The binder covers a surface where helices, strands and loops meet, on a DNA breaking-rejoining protein from Xanthomonadales (the sequence may be a single domain). It is a nanobody, numbered sequentially along its chain. All structures and binding effects described here are computed, and none is measured.

Target sequence: MAVLLAMAGTASAADPACKTNFKQEGKFMTGRSFTTFDTVPGVNVSTAYKRIYAEGTKSGLRVASSDEKAGVISFEQPNGGVDFTGAKATLPWNVVIEAQGKKDVKITVTKTTPGGFSTSTDFQITSMCAVIDAAR

Starting nanobody, the first baseline: QVKLQQSGGGLVQPGGSLRLSCAASESITGSYEMGWYRQAPGNQRELVATIKSSGGTNYADSVKGRFTISRDNAKNTVYLQMNNLEPGDTAVYYCNLEITLTKLREDSYWGQGTQVTVSS

A model of the two together, with the target as the first chain:
């Protein structure tokens, strides 16, 4: 199901594609979903998968599930803080890596936050772009 | 486990001033952002002001020129100086801390809240 966000993040014409493609959906009090994508040239699905898998685990994410052939990695981000109700949150990340032509991949990253979880748009863009950049 | 202890607040007449404080229970290394949100009865919590560990500040339009956020790193404390208070500033003010742990991880913490009441 392809539901596109009604609201795009702030970007300029000189920004990298992962920033200009960034979108957020939802509301602070009920939960938000963040999505971006970019094409990474000169790398296949298997190589991108291995690089993103390594970056995620090195940076403290836990692999919840993955399938290299399908180009899919689901991470969970542990959180040492709390939402507005005092409950600790684990933030899901989903990464989809798709072959694009013979030599490239398209990488889509999605992350969600629960209601009341405060986060900056800059950090979401930077962190999600870092996952895509790990494949380069 | 970082805890945020808020202080300040109270009842003041329109045009008056208050200073809110938010002290972190331990020193925060690396990149972080602290600030205040406020919530009036029946409304959603809204951003008031933030300050980054780098020093950059941001204010909601409704408080620009009247409120000032500042930081004392030695005390792990952020302050909100509120001047020329209006009845519309009446709310519970919550301190927030967002800490960057790795390039992919952040944590978020909330203070207990403090009531600010502006009434004539």
């Amino acid at each position: 199901m392809a539901v596109l966000l009604a609201m795009a993040g702030t970007a300029s014409a000189a920004d990298p594609a992962c920033k200009t493609n960034f979108k957020q959906e939802g509301k602070f009090m009920t939960g938000r979903s963040f999505t971006t994508f970019d094409t990474v040239p000169g790398v296949n699905v298997s190589t991108a998968y291995k690089r993103i898998y390594a970056e995620g685990t090195k940076s403290g994410l836990r692999v919840a599930s993955s399938d290299e052939k399908a180009g899919v990695i689901s991470f969970e981000q542990p959180n040492g803080g709390v939402d507005f109700t005092g409950a600790k949150a684990t933030l899901p990340w989903n990464v989809v890596i798709e072959a694009q032509g013979k030599k490239d991949v398209k990488i889509t990253v999605t992350k969600t936050t629960p209601g009341g979880f405060s986060t900056s748009t800059d950090f979401q863009i930077t962190s999600m772009c870092a996952v895509i950049d790990a494949a380069r | 486990q970082v805890k945020l202890q808020q202080s300040g607040g109270g009842l003041v007449q329109p045009g008056g001033s208050l200073r809110l404080s938010c002290a972190a229970s331990e020193s925060i290394t690396g990149s972080y952002e602290m600030g205040w949100y406020r919530q009036a009865p029946g409304n959603q919590r809204e951003l008031v002001a933030t300050i980054k560990s780098s020093g950059g500040t941001n204010y909601a339009d409704s408080v620009k020129g009247r409120f000032t956020i500042s930081r004392d790193n030695a005390k792990n404390t952020v302050y909100l100086q509120m001047n020329n208070l209006e009845p519309g500033d009446t709310a519970v003010y919550y301190c927030n801390l967002e800490i960057t742990l790795t390039k992919l991880r952040e944590d978020s913490y909330w203070g207990q809240g403090t009531q600010v009441t502006v009434s004539s």

## Variant 1: position 102

T102V changes a CDR3 threonine that lies against target Ser59 and hydrogen-bonds to its backbone. Predicted binding is much weaker, and the model cannot place the variant reliably. Valine has threonine's shape without its hydroxyl, so that hydrogen bond probably matters.

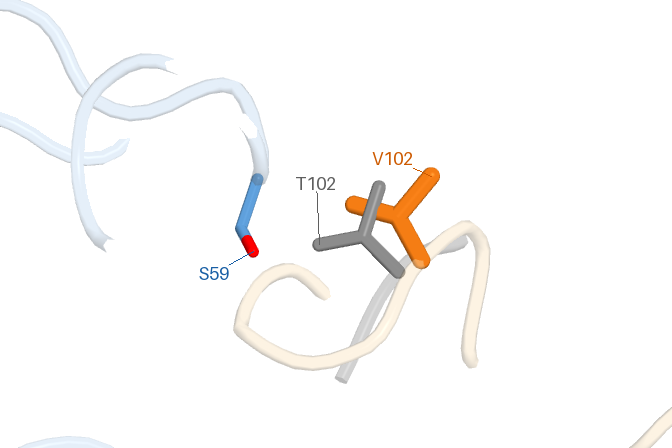
T102V beside target Ser59, with the old side chain gray, the new one orange and target residues blue. Dashes in these pictures mark polar contacts in a single prediction; the text counts only contacts that most of the models share.

## Variant 2: positions 104, 105 and 109

L104R, R105K and Y109W all alter CDR3. Leu104 sits among target Glu55, Ser59, Leu61, Trp93, Ser127 and Val131, Arg105 touches Gly60, Gln77 and Pro78, and Tyr109 meets Gly80 and Gly81. By the model, this variant is far less likely to bind, with no dependable placement. A charge in Leu104's largely nonpolar pocket is a plausible cause, though untested alone.

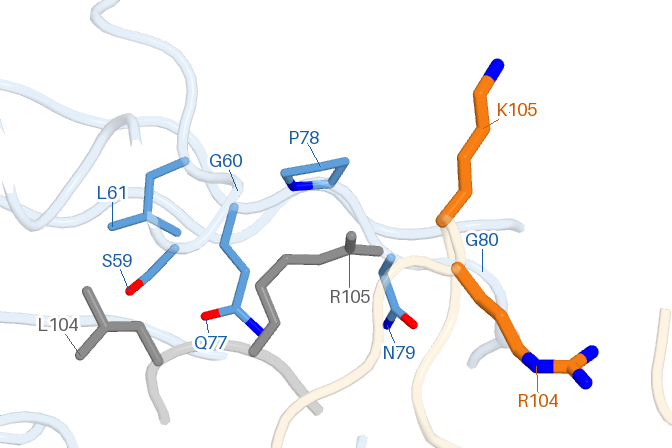
L104R and R105K laid onto the earlier pose, near target Ser59, Leu61 and Gln77.

## Variant 3: positions 104, 107 and 108

L104I changes the pocket leucine, while D107P and S108L replace residues hydrogen-bonded to the backbones of target Gly80 and Val82, respectively. Computed binding drops steeply, leaving the arrangement uncertain. Isoleucine's earlier branch may fit poorly, or proline may distort the loop.

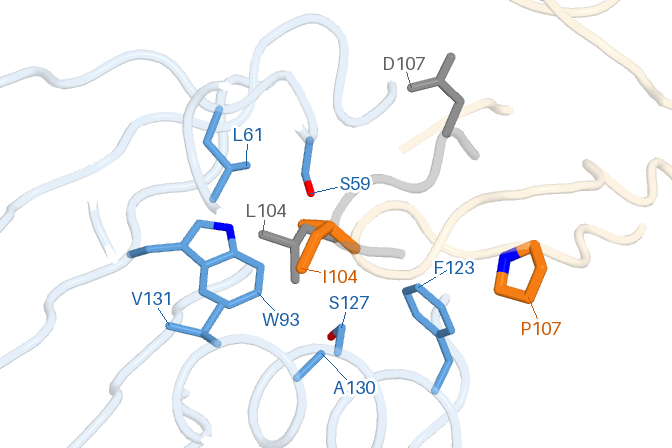
L104I and D107P, with target Leu61, Trp93 and Val131.

## Variant 4: positions 32, 100 and 108

This variant combines Y32G, T100P and S108Y. Tyr32 in CDR1 has no steady contact, Thr100 grazes target Phe123, and Ser108 touches Phe117 and pairs with the Val82 backbone. The modelled interface improves, and all three mutations enter the baseline.

Pro100 rests against Phe123, while Tyr108 spans target Gly81, Val82, Ser118 and Thr119, hydrogen-bonding to the last. Binder Glu98 moves its hydrogen bond from Ser118 to Ser120, and Gly32 stays clear of the target. The two rings probably cover the surface better, though their shares cannot be separated.

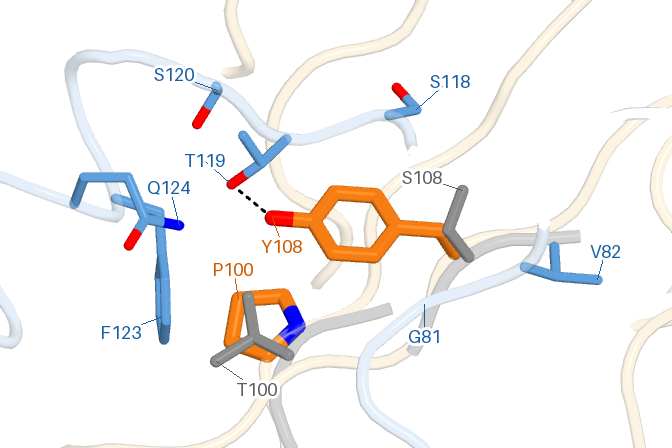
S108Y and T100P, with target Val82, Ser118, Thr119 and Phe123.

## Variant 5: positions 100, 104 and 109

P100T, L104F and Y109P replace the proline on target Phe123, the pocket leucine and a tyrosine now only brushing Val82. The set is computed to be strongly unfavorable. Phe104 keeps leucine's neighbors and adds Ala130, but Thr100 hardly reaches Phe123, Pro109 has no steady contact, and binder Arg105 and Glu106 lose Gln77. A bulkier anchor or the relocated proline may displace the loop.

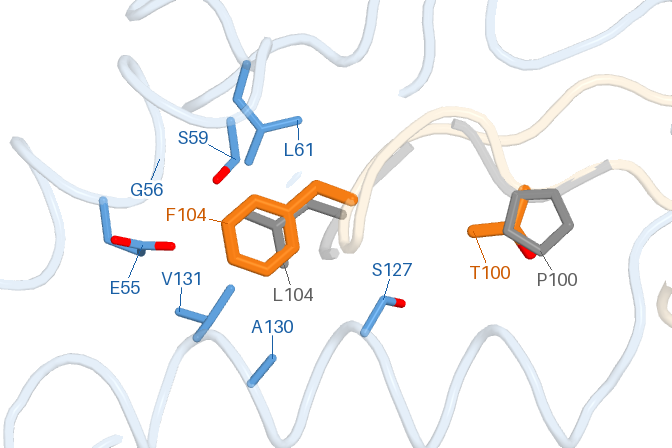
L104F and P100T, with target Glu55, Leu61 and Ala130.

## Variant 6: positions 104, 106 and 108

L104V and Y108P change the pocket leucine and the tyrosine on target Thr119. They come with E106R, at a glutamate that touches Phe123 and hydrogen-bonds to Gln77 and Gln124. Predicted binding is weaker. Val104 misses Glu55 and Val131, Arg106 keeps only Phe123, and Pro108 touches Phe117 and Ser118 without bonding to Thr119. Reduced coverage at 104 and 108 may be responsible.

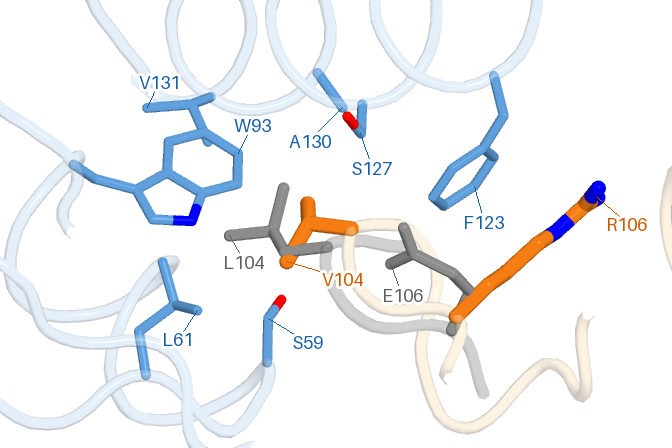
L104V and E106R, with target Leu61, Trp93 and Phe123.

## Variant 7: positions 105, 106 and 108

R105F and E106K replace two residues touching target Gln77, and Y108S removes the ring over Ser118 and Thr119. The variant is far less likely to bind, by the model, which finds no trustworthy arrangement. Losing the ring may contribute, as may putting lysine near target Lys111.

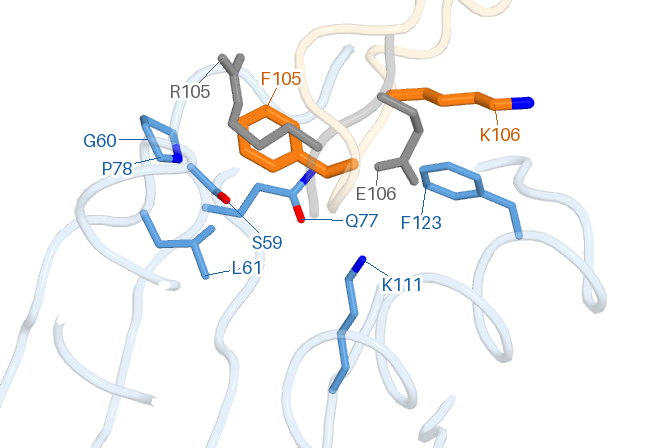
R105F and E106K, with target Gln77, Lys111 and Phe123.

## Variant 8: position 107

D107S changes an aspartate that now only skims target Asn79 and Lys88. Computed binding goes up, and the baseline takes the mutation. Ser107 merely brushes Gly80, but binder Glu106 gains a salt bridge to Lys111, Tyr108 reaches Phe117, and Glu98 bonds to the Ser120 backbone. The benefit seems indirect, with a small neutral residue letting its neighbors settle.

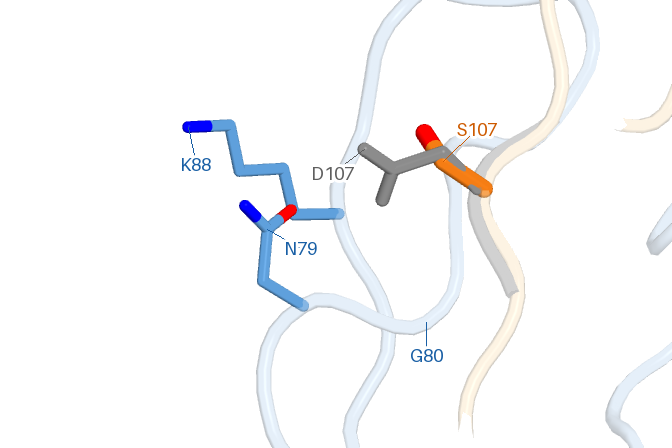
D107S, with target Asn79, Gly80 and Lys88.

## Variant 9: positions 96, 103 and 107

N96E, K103H and S107G come together. Asn96 hydrogen-bonds to target Ser118, Lys103 touches Ala130 and forms a salt bridge with Glu55, and Ser107 lies near Gly80. The modelled interface deteriorates sharply. Glu96 scarcely meets Ser118, Gly107 still brushes Gly80, and binder Leu104 loses Trp93. His103 hydrogen-bonds to Glu55 but is usually uncharged, so it may hold the loop tip less firmly.

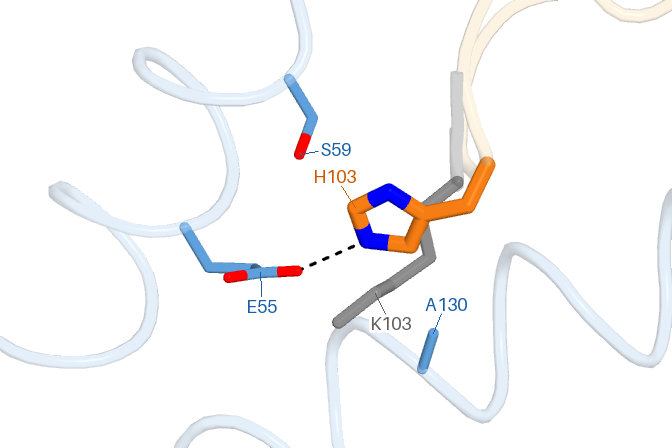
K103H, with target Glu55, Ser59 and Ala130.

## Variant 10: positions 100, 107 and 108

P100T, S107D and Y108S restore the starting residues at sites facing target Phe123, Gly80 and the Phe117 to Thr119 stretch, respectively. Computed binding goes down. Thr100 still touches Phe123, but Asp107 and Ser108 make only glancing contacts. Since Gly32 remains, the earlier gains probably owe much to CDR3.

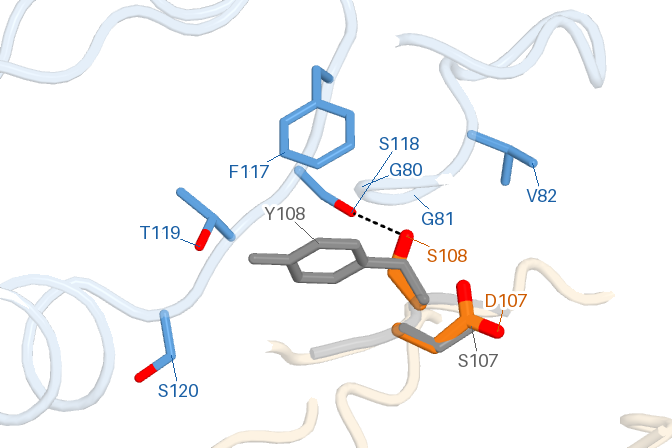
Y108S and S107D, with target Gly81, Val82 and Ser118.

## Variant 11: positions 52, 102 and 103

K52R and K103R replace lysines that form salt bridges with target Asp122 and Glu55, respectively, and T102D changes the threonine bonded to Ser59. Predicted binding is far weaker. Both arginines keep their bridges, whereas Asp102 loses the hydrogen bond. Like valine, aspartate has no hydroxyl to donate to a backbone, making it the likeliest cause.

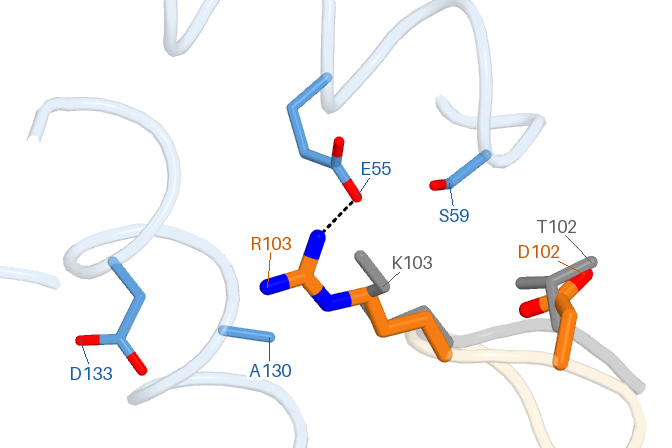
K103R and T102D, with target Glu55, Ser59 and Ala130.

## Variant 12: positions 58, 105 and 106

N58D alters a CDR2 residue with no steady contact, alongside R105V and E106A. Arg105 touches target Gly60, Gln77 and Pro78, while Glu106 touches Phe123 and has polar links to Gln77, Lys111, Thr119 and Gln124. The combination is computed to be favorable and becomes the baseline.

Val105 keeps only Gln77, Ala106 keeps only Phe123, and Asp58 stays off the target. Contacts alone do not explain the gain. Long charged side chains may cost more to immobilize and strip of water than their bonds repay.

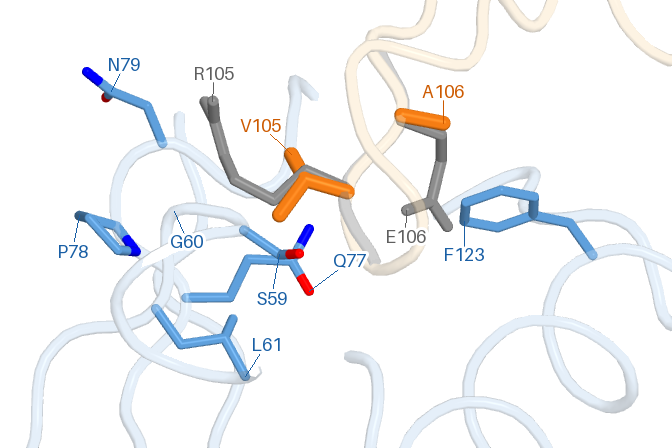
E106A and R105V, with target Gln77, Pro78 and Phe123.

## Variant 13: positions 104, 106 and 108

L104V, A106G and Y108S shrink the pocket leucine, the alanine on target Phe123 and the tyrosine over Phe117 to Thr119. Computed binding falls a long way. Val104 loses Glu55, Gly106 loses Phe123, and Ser108 loses Thr119. All three form hydrogen bonds involving backbone atoms, which apparently cannot replace the side-chain packing.

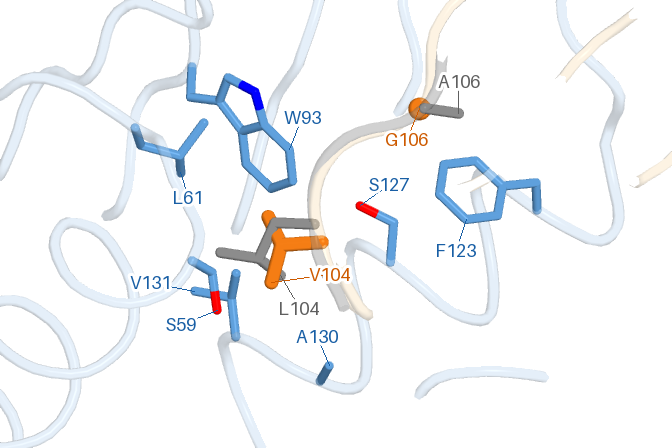
L104V and A106G, with target Leu61, Trp93 and Phe123.

## Variant 14: positions 33, 103 and 108

E33L changes a CDR1 residue against target Ser120, K103R the partner of Glu55, and Y108E the tyrosine bonded to Thr119. By the model, the variant is less likely to bind. Leu33 and Arg103 preserve their predecessors' contacts, while Glu108 bonds to Val82 and Ser118 but leaves Thr119. This uncharged patch may prefer a ring to a carboxylate.

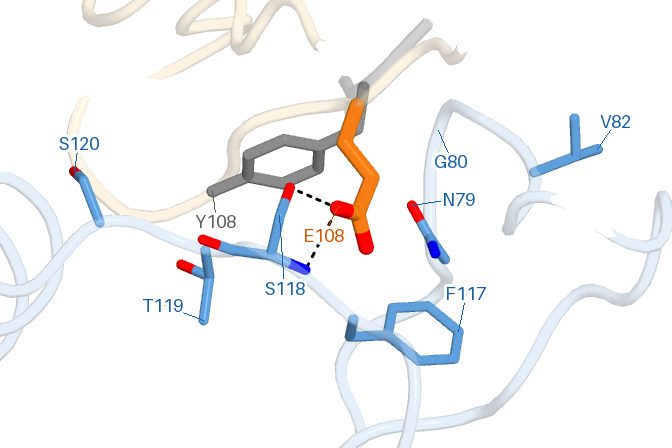
Y108E, with target Val82, Phe117, Ser118 and Thr119.

## Variant 15: positions 102, 104 and 108

T102K, L104P and Y108S replace the residues holding target Ser59, the pocket and Thr119. The modelled interface deteriorates severely, and no reliable placement emerges. The threonine hydroxyl, leucine anchor and aromatic ring all go at once, and any of these losses could contribute.

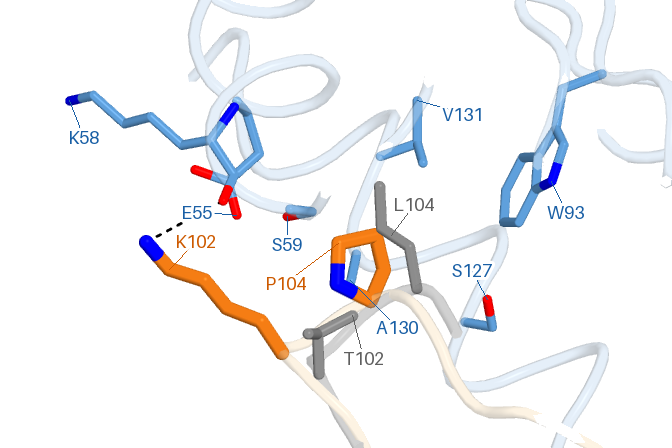
L104P and T102K, with target Ser59, Trp93 and Val131.

## Variant 16: position 101

L101T alters a CDR3 leucine with no steady target contact. Predicted binding is essentially unchanged, and the baseline stays. Threonine makes no lasting contact either, suggesting that this side chain contributes little.

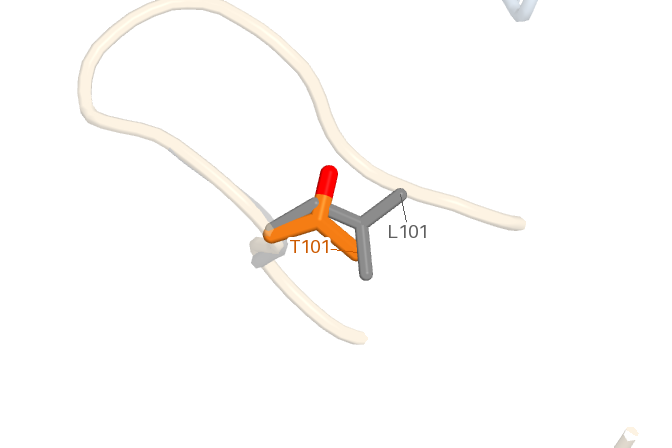
L101T, with no target residue close enough to draw.

## Variant 17: position 52

K52R, now alone, replaces the CDR2 lysine paired with target Asp122. Computed binding holds level, so lysine is retained. Arginine keeps the salt bridge and adds some packing, which suggests that either positive residue serves and that variant 11 suffered from its other mutations.

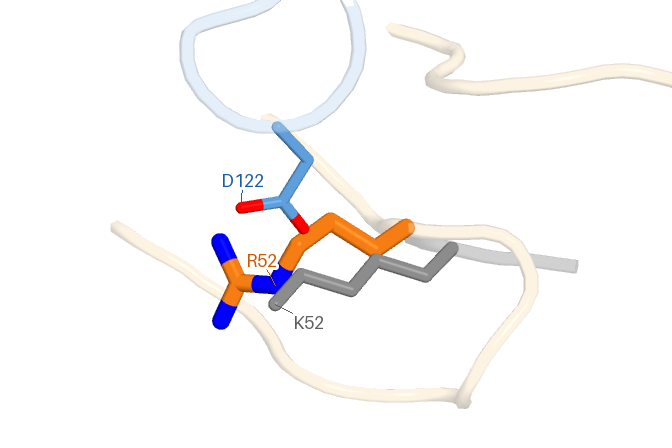
K52R beside target Asp122.

## Variant 18: position 56

G56S changes a CDR2 glycine that has no lasting contact with the target. The variant is about as likely to bind, by the model, and is not adopted. Serine also stays clear, which probably explains the indifference.

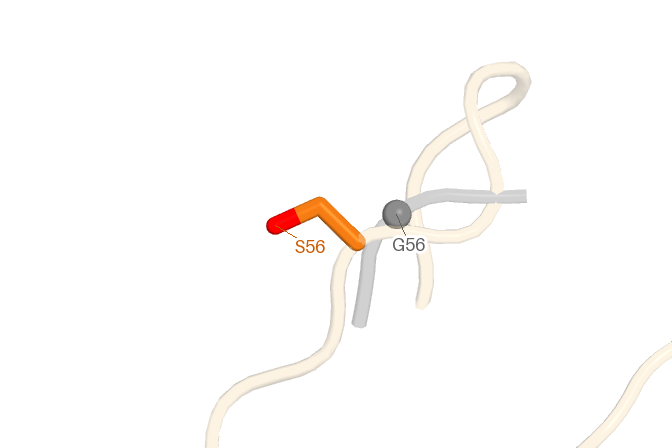
G56S, with no target residue near enough to show.

## The resulting design

The best design is variant 12, carrying Y32G, N58D, T100P, R105V, E106A, D107S and S108Y. Its interface is modelled with confidence, and its predicted binding is much stronger than the starting nanobody's.

Final sequence: QVKLQQSGGGLVQPGGSLRLSCAASESITGSGEMGWYRQAPGNQRELVATIKSSGGTDYADSVKGRFTISRDNAKNTVYLQMNNLEPGDTAVYYCNLEIPLTKLVASYYWGQGTQVTVSS

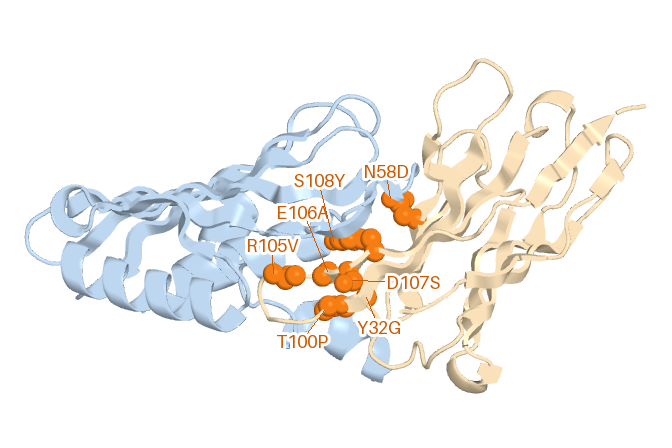
The final complex, with the target pale blue, the binder pale orange and the changed side chains as orange spheres.

The predictions favor a CDR3 with Thr102 bonded to target Ser59, Leu104 in the pocket lined by Leu61, Trp93 and Val131, and Tyr108 across Phe117 to Thr119. Every replacement of these three fares worse, although only Thr102 is tested alone. They also favor a small neutral residue at 107 and, on evidence from combined mutations, proline at 100 and compact nonpolar residues at 105 and 106, facing target Phe123 and Gln77.

Positive binder residues at 52 and 103 complement target Asp122 and Glu55, and binder Asn96 and Glu98 hydrogen-bond to Ser118 and Ser120. The binder's framework residues Tyr37, Arg45 and Trp110, never varied, together cover target Phe28 and Phe84. The predictions argue against removing the hydroxyl at 102, resizing or charging the anchor at 104, restoring aspartate at 107, or trading the ring at 108 for extra hydrogen bonds.